Designing a minibinder against a PsbP C-terminal domain-containing protein

The target was a PsbP C-terminal domain-containing protein from Flavobacteriales, possibly represented here by just one of its domains. The binding site spanned strands, helices and loops, and combined aromatic and aliphatic side chains with polar and charged ones.

Target sequence: MLYAQDNWKTLEQDNYTISYPDTWISSDEKPQPSIRFLLLSEETSGAKDMFRENINLTTENLGDRTISLKEYSEFSIDQVKAQFPSAELISNMTIDLNENKATSIIWKGDFGNNNITLKFRQLFFIKKGTAYALTFSSSEAEFDHYSKIANSIFNSFKIN

Starting binder, 64 residues: MTREEAEEVVREFEAAVERLREEARRRGEPPAYPYIVGYATDDGPPTFRLILTPTVIEAYERRR

Predicted starting complex, target first:
């Protein structure tokens, strides 16, 4: 128990909530329109390898398309492999998170820079015609260090 | 590390990603839209980050 409940912030939106430690920062950056939030780990996380661990949420409005969670996940996996041929899919499974069925995957690779190996955990959900993708992004070297806190942040995610 | 050095690391990542996107275009494949977001801080250690952003609808439409 390395963190206390009263040291966490909650980001509340109409469609979802998520909680994170007060040592993390909610970024104002909007690098893409699909990104709903970007949470940055503490400033010192990049001192060793220049990578700042982070969690983001993206959404896609599926409209009248009938895309299953399995299809969404498969298309997303294919996109990453096409863009980053060195990317290695380490894990792919279905889980339940707060009464929502989710795809949980883990990626590893250099993603275009052979000086650092990166590792990602993604959760995909579909609810009421919207696809949600939570992604924890890390250097491989720091992935295990941040996994417990990242999973706790993921577990706090609730679609309303 | 200086702000300029951190910005150079980000440019190197962006260049590597663009080379991979160009290769995919030559193969006739749709571009994936993973995105690199990098920054340097004025007085902290310089950092970068990479954000994976699915763009599944575009891929779905191309295969249908």

The binder began with a long helix, continued through two strands and ended with a shorter helix. Its second strand formed backbone hydrogen bonds with target Met50 and Arg52, while its second helix lay against target Tyr72, Phe75 and Ser76. Every replacement was made in the binder, and each mutant was built from and compared with the running best. All structures and binding effects here were estimated by computation and would need testing in the laboratory.

Mutant 1. Leucine 20 was changed to methionine and leucine 52 to glutamate. Leu20, in the first helix, had rested on target Phe84, and Leu52, in the second strand, on target Phe120. The pair was predicted to destabilize the complex and was dropped. No reliable binding arrangement emerged. Burying a carboxylate among aromatic rings was a plausible cause, although neither replacement was tested alone.

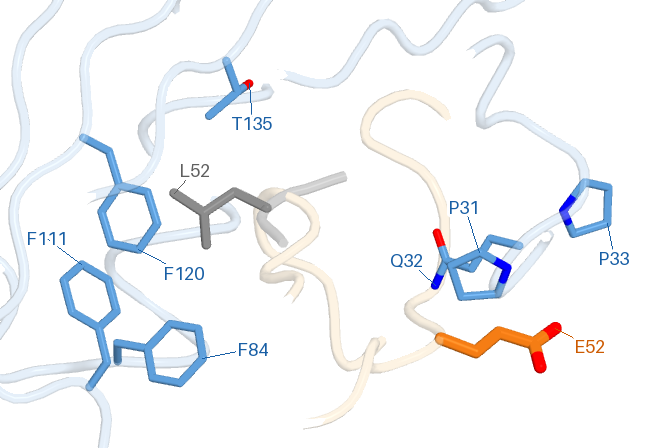
Leucine 52 to glutamate, overlaid on the earlier pose, with the old side chain gray, the new one orange and target residues, including Phe84, Phe111 and Phe120, blue. Throughout, dashed lines are the polar contacts of just the one model drawn; the description keeps to bonds found in a majority of the models.

Mutant 2. Arginine 21 to lysine was paired with leucine 52 to phenylalanine. Arg21 had grazed target Gln83 from the first helix, while Leu52 had contacted target Phe120. Predicted binding was about the same, so the starting design stayed. Lys21 found no lasting partner, and Phe52 met target Val80 instead of Phe120, apparently trading one hydrophobic contact for another.

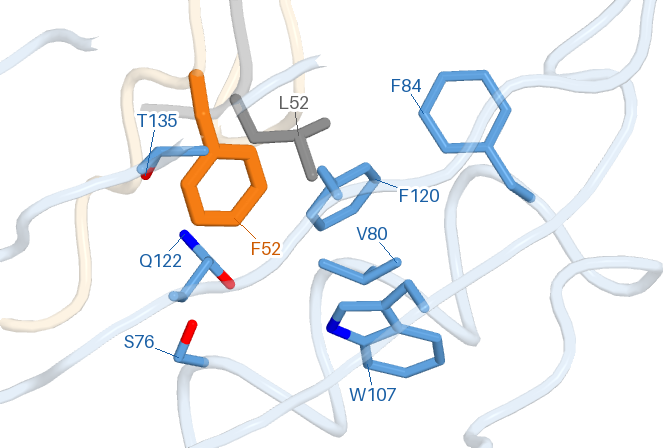
Leucine 52 to phenylalanine, with target Val80, Trp107 and Phe120.

Mutant 3. This mutant combined arginine 27 to lysine with leucine 52 to methionine. Arg27, in the first helix, had brushed target Ala82, and Leu52 had lain on target Phe120. The replacements were predicted to be tolerated, without a gain, and were not kept. Lys27 made no steady contact, whereas Met52 reached target Val80, Phe111 and Phe120. Leucine seemingly already supplied enough nonpolar surface.

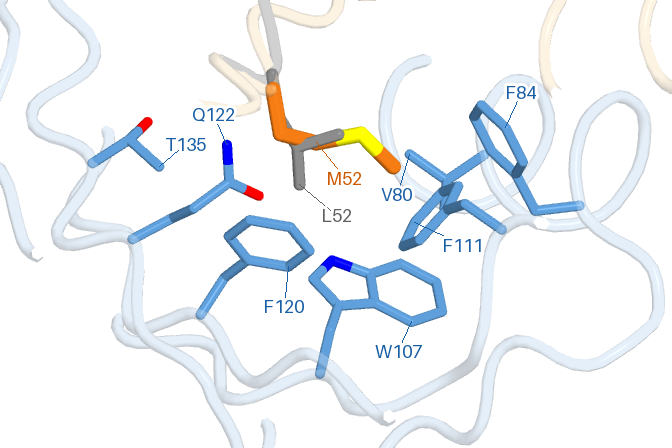
Leucine 52 to methionine, with target Val80, Phe111 and Phe120.

Mutant 4. Valine 37 went to alanine and isoleucine 57 to methionine. Val37, in the first strand, had touched target Pro31; Ile57, in the second helix, had contacted target Glu60, Leu62 and Arg65. The mutant was expected neither to help nor to hurt and was set aside. Ala37 lost its contact, while Met57 kept its partners, including a backbone hydrogen bond to target Glu60, and added target Ile67. Gains and losses may have offset each other.

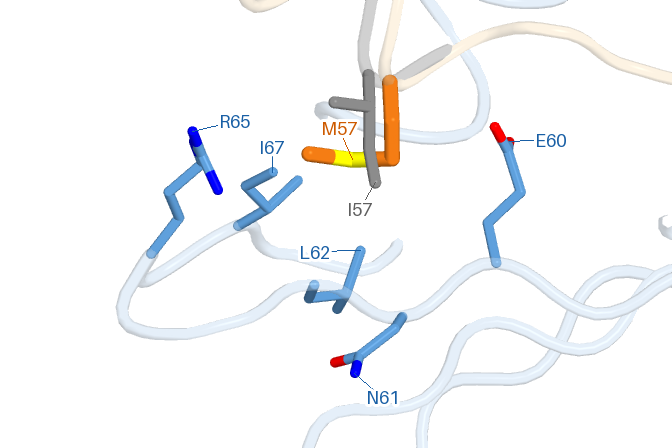
Isoleucine 57 to methionine, with target Glu60, Leu62, Arg65 and Ile67.

Mutant 5. Proline 30 to valine came with tyrosine 33 to phenylalanine. Pro30, in a loop, had lacked a steady partner, and Tyr33, in the first strand, had only skimmed target Gln32. Together they were predicted to boost binding, and this became the running best. Val30 formed a backbone hydrogen bond to target Gln83, and Phe33 settled against target Phe84. Replacing proline frees a backbone NH, which may have mattered, but the credit could not be divided.

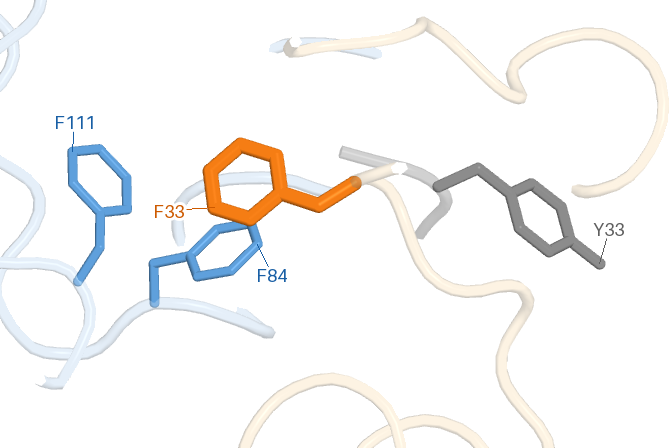
Tyrosine 33 to phenylalanine, with the old binder overlaid on the new pose beside target Phe84 and Phe111.

Mutant 6. Glutamate 29 was changed to methionine and glutamate 61 to leucine. Loop residue Glu29 had lightly touched target Gln83, and Glu61, in the second helix, had formed a salt bridge with target Arg65. The combination was predicted to be severely damaging and was discarded. The binder could no longer be placed with confidence. Loss of the charge pair was a likely contributor, though Met29 could have shared the blame.

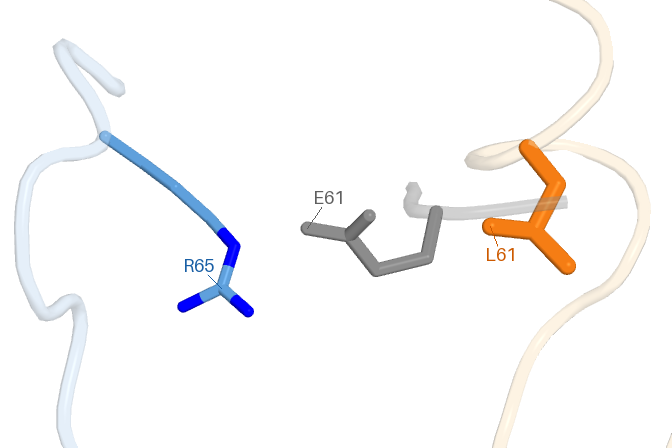
Glutamate 61 to leucine, overlaid on the earlier pose beside target Arg65.

Mutant 7. The replacements were glutamate 12 to glutamine and phenylalanine 33 to leucine. Glu12, in the first helix, had grazed target Asn113 and Asn115; Phe33 had leaned on target Phe84. The predicted effect was neutral, and the running best stood. Gln12 contacted target Asn113 and hydrogen-bonded to the backbone of target Asn114, while Leu33 lost the aromatic contact. Either these changes balanced or the ring at position 33 contributed little.

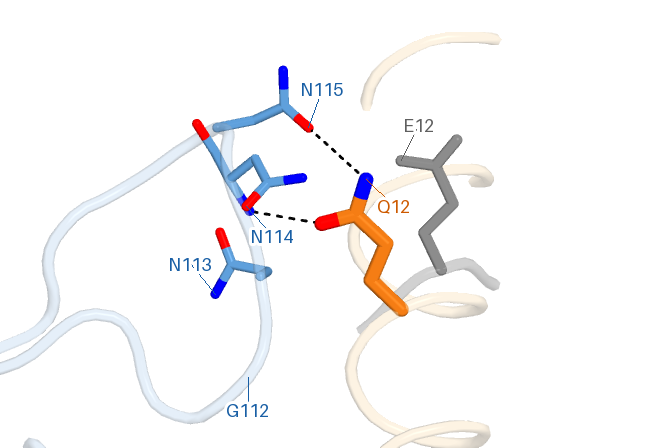
Glutamate 12 to glutamine, with the old binder overlaid on the new pose near target Asn113, Asn114 and Asn115.

Mutant 8. Glutamate 29, at the fringe of target Gln83, was shortened to aspartate. This was predicted to be tolerated but offered no advantage, and it was not adopted. Asp29 lay against target Ala82, while binder Val30 lost its hydrogen bond to target Gln83. The loop appeared to accept either acidic side chain.

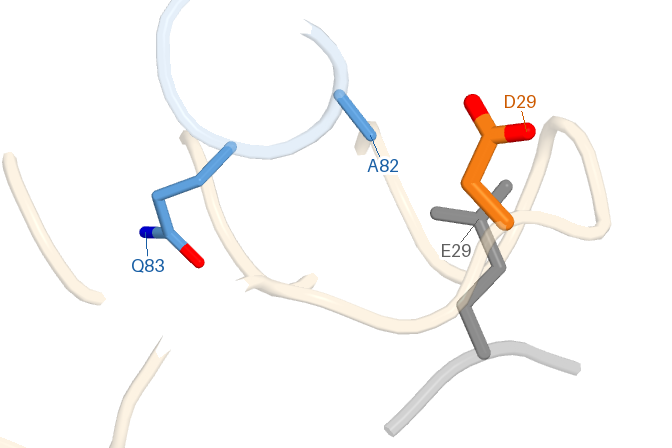
Glutamate 29 to aspartate, with target Ala82 and Gln83.

Mutant 9. Alanine 16 to leucine accompanied glutamate 61 to tryptophan. Ala16, in the first helix, had sat against target Gly112, and Glu61 had paired with target Arg65. The mutant was predicted to diminish binding greatly and was rejected. It gave no dependable bound structure. A second large setback without Glu61 pointed toward the salt bridge, although crowding by Leu16 was also possible.

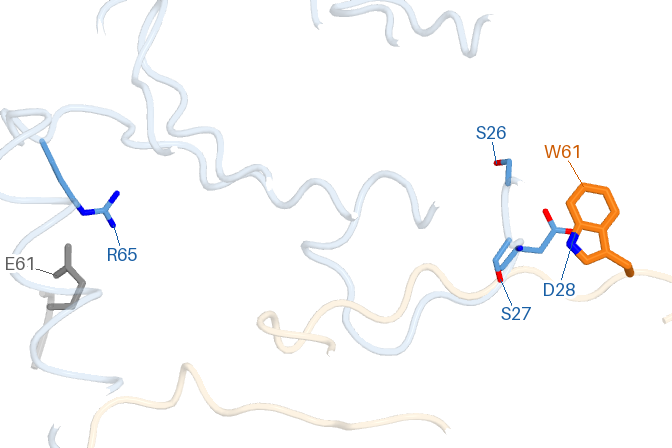
Glutamate 61 to tryptophan, overlaid on the earlier pose, with target Ser26, Ser27, Asp28 and Arg65.

Mutant 10. Leucine 50 went to tryptophan. From the second strand, Leu50 had nestled among target Phe111, Leu118 and Phe120 and made a backbone hydrogen bond to target Ser137. The replacement was expected to hurt, so leucine stayed. The binder's placement became uncertain, suggesting that the indole ring was too large for this hydrophobic pocket.

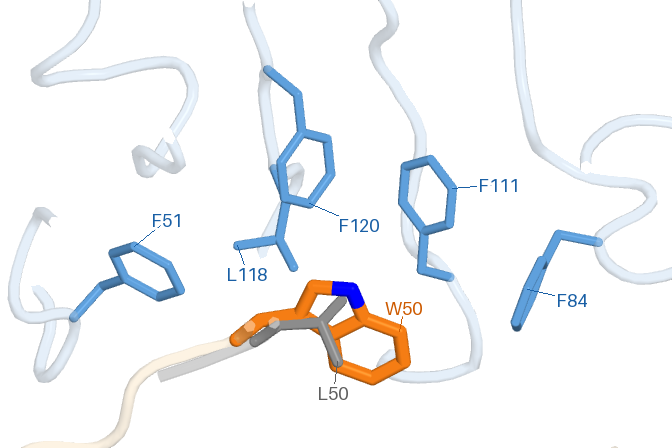
Leucine 50 to tryptophan, with target Phe111, Leu118 and Phe120.

Mutant 11. Arginine 49 was changed to methionine. This second-strand arginine had formed a salt bridge with target Glu29 and touched target Leu40. Predicted stability was essentially unchanged, and the running best remained. Met49 contacted target Leu38, Leu40 and Arg52, so nonpolar packing may have compensated for the lost charge pair.

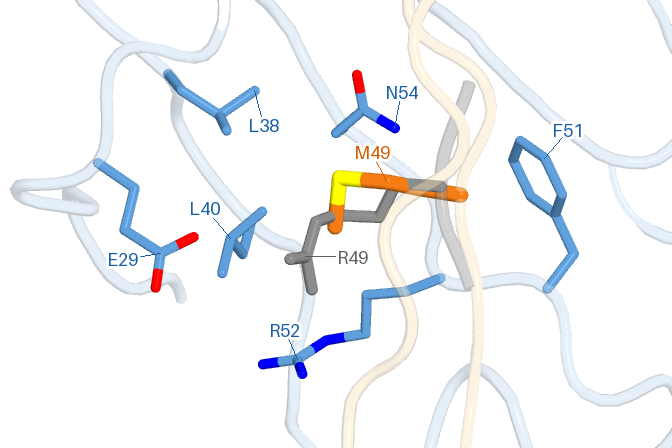
Arginine 49 to methionine, with target Glu29, Leu38, Leu40 and Arg52.

Mutant 12. Leucine 52 to methionine was now tried alone, again altering a contact with target Phe120. It was predicted to be neutral and was not carried forward. Met52 kept that partner and added target Trp107 and Thr135. This pocket seemed to accommodate several hydrophobic shapes without preferring one.

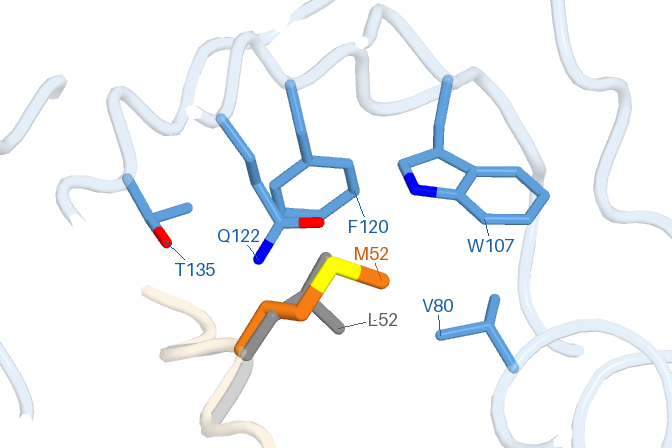
Leucine 52 to methionine, with target Trp107, Phe120 and Thr135.

Mutant 13. Phenylalanine 33, which had rested on target Phe84, was changed to glutamate. The replacement was predicted to stabilize the complex and entered the running best. Glu33 only brushed target Gln32, but binder Arg21, Glu29 and Thr47 gained contacts with target Gln83, Ala82 and Arg52, respectively, while some others lapsed. The ring was evidently dispensable; glutamate's own contacts did not explain the gain.

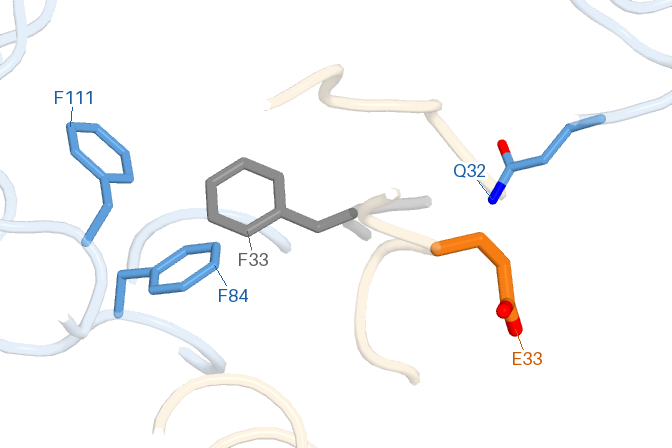
Phenylalanine 33 to glutamate, with target Gln32, Phe84 and Phe111.

Mutant 14. Alanine 24 to glycine altered a first-helix residue that had lightly touched target Ala82 and Gln83. It was predicted to be damaging and was dropped. Gly24 had no lasting contact. Glycine's flexibility may also have weakened the helix, a cost that even a peripheral position can impose.

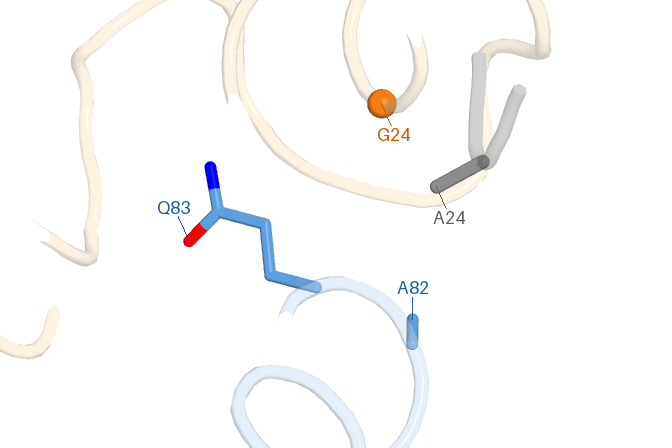
Alanine 24 to glycine, with target Ala82 and Gln83.

Mutant 15. Alanine 6, which had met target Met50 from the first helix, went to glutamate. Because this was predicted to diminish binding, alanine was retained. Glu6 still touched the methionine, but binder Phe13 shifted partners and binder Ala32 lost a backbone hydrogen bond to target Gln83. A larger, charged group beside a nonpolar side chain may have nudged the helix.

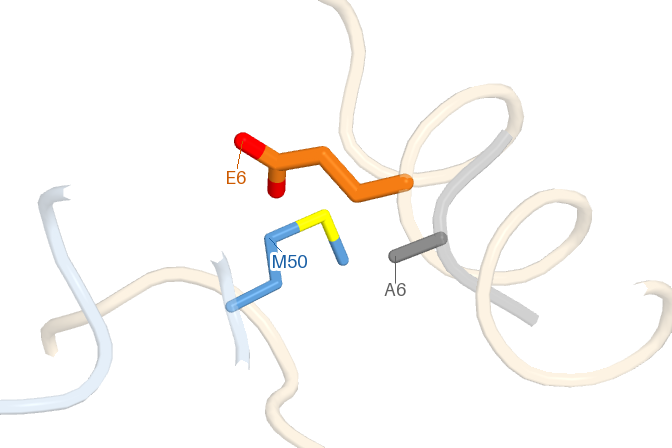
Alanine 6 to glutamate, with target Met50.

Mutant 16. Arginine 63 was changed to tyrosine in the binder's tail, where it had lain along target Phe75. The mutant was expected to hurt binding and was not kept. Tyr63 scarcely reached that ring. Arginine's flexible chain perhaps followed this surface better than a rigid aromatic group could.

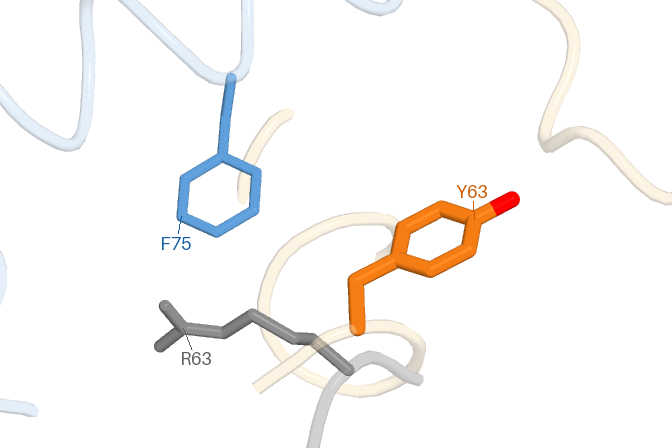
Arginine 63 to tyrosine, with target Phe75.

Mutant 17. Tyrosine 39 to leucine was combined with valine 56 to isoleucine. Tyr39, in the first strand, had no steady partner at this stage. Val56, in the second helix, had fitted against target Tyr72, Phe75 and Ser76, with a backbone hydrogen bond to target Glu60. The pair was predicted to destabilize the complex and was rejected. Leu39 remained unengaged, and Ile56 kept the packing but lost the hydrogen bond. Its extra bulk may have displaced the backbone, though an effect of Leu39 could not be excluded.

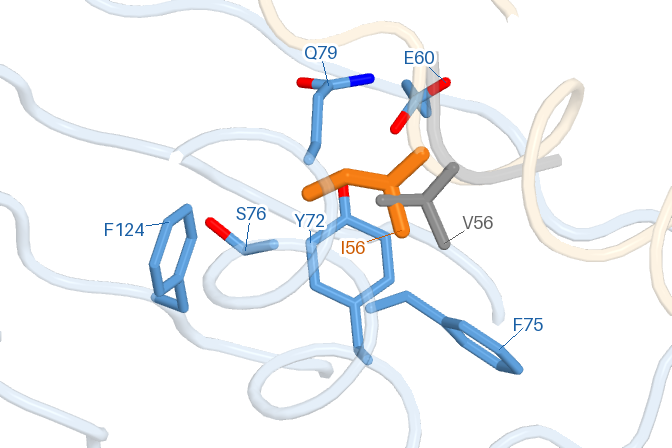
Valine 56 to isoleucine, with target Glu60, Tyr72, Phe75 and Ser76.

Mutant 18. Proline 45 went to phenylalanine and phenylalanine 48 to tyrosine, both in the second strand. Pro45 had touched target Ala47. Phe48 had contacted target Met50, Phe51 and Ile116 and paired its backbone with target Met50 and Arg52. Predicted to be advantageous, this mutant became the running best. Phe45 only grazed target Ala47. Tyr48 hydrogen-bonded to target Asn113, retaining the packing against target Met50 and Phe51 and the backbone bond to target Arg52. The added hydroxyl or the removal of a strand proline could have helped; neither was isolated.

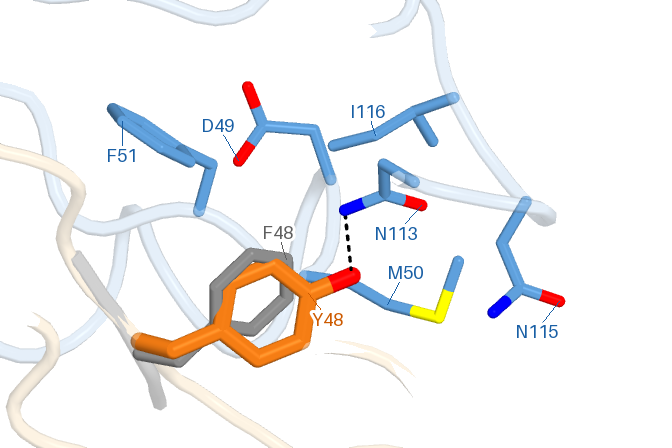
Phenylalanine 48 to tyrosine, with target Met50, Phe51, Asn113 and Ile116.

Mutant 19. Arginine 49 was changed to valine. Arg49 had paired with target Glu29 and touched target Leu40, while lying near the like charge of target Arg52. The replacement was predicted to boost binding and was kept. Val49 contacted target Arg52 and Asn54, and binder Tyr39 gained a hydrogen bond to target Ser27. Methionine had also removed the charge, without benefit in an earlier background, so relief of repulsion seemed an incomplete explanation. Valine's branched, strand-favoring shape may have contributed.

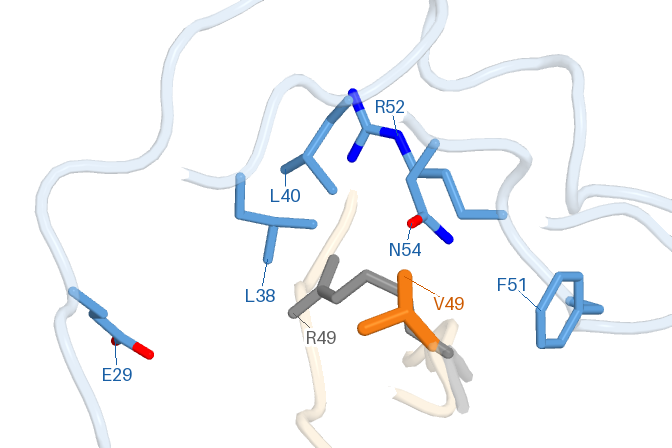
Arginine 49 to valine, with target Glu29, Arg52 and Asn54.

Mutant 19 was the best design overall and was predicted to bind far better than the start. It carried proline 30 to valine, tyrosine 33 to glutamate (by way of phenylalanine), proline 45 to phenylalanine, phenylalanine 48 to tyrosine and arginine 49 to valine.

Final binder: MTREEAEEVVREFEAAVERLREEARRRGEVPAEPYIVGYATDDGFPTYVLILTPTVIEAYERRR

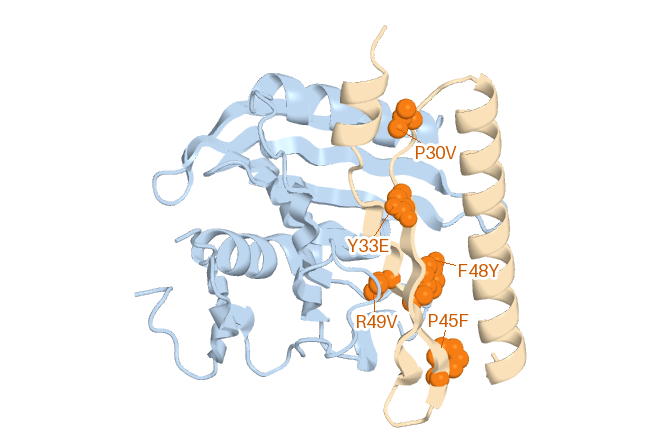
The final complex, with the target pale blue, the binder pale orange and side chains that differ from the start as orange spheres.

For this target, the predictions favored a binder strand paired with the backbone of target Met50 and Arg52. Along that strand, they favored tyrosine at 48 together with phenylalanine at 45, valine at 49, leucine at 50 and a hydrophobic residue at 52, where leucine, methionine and phenylalanine appeared interchangeable. In the second helix, they favored a compact valine at 56 against target Tyr72 and Phe75, a nonpolar residue at 57, and glutamate at 61 facing target Arg65, although all this evidence came from paired replacements. Elsewhere in the binder, they supported alanine at 6 and 24, glutamate over phenylalanine at 33, and arginine over tyrosine at 63.

The predictions argued against tryptophan at binder position 50, glutamate at 6 and glycine at 24. With less certainty about the individual cause, they also argued against a negative charge at 52, extra bulk at 16 or 56, and loss of the salt bridge at 61.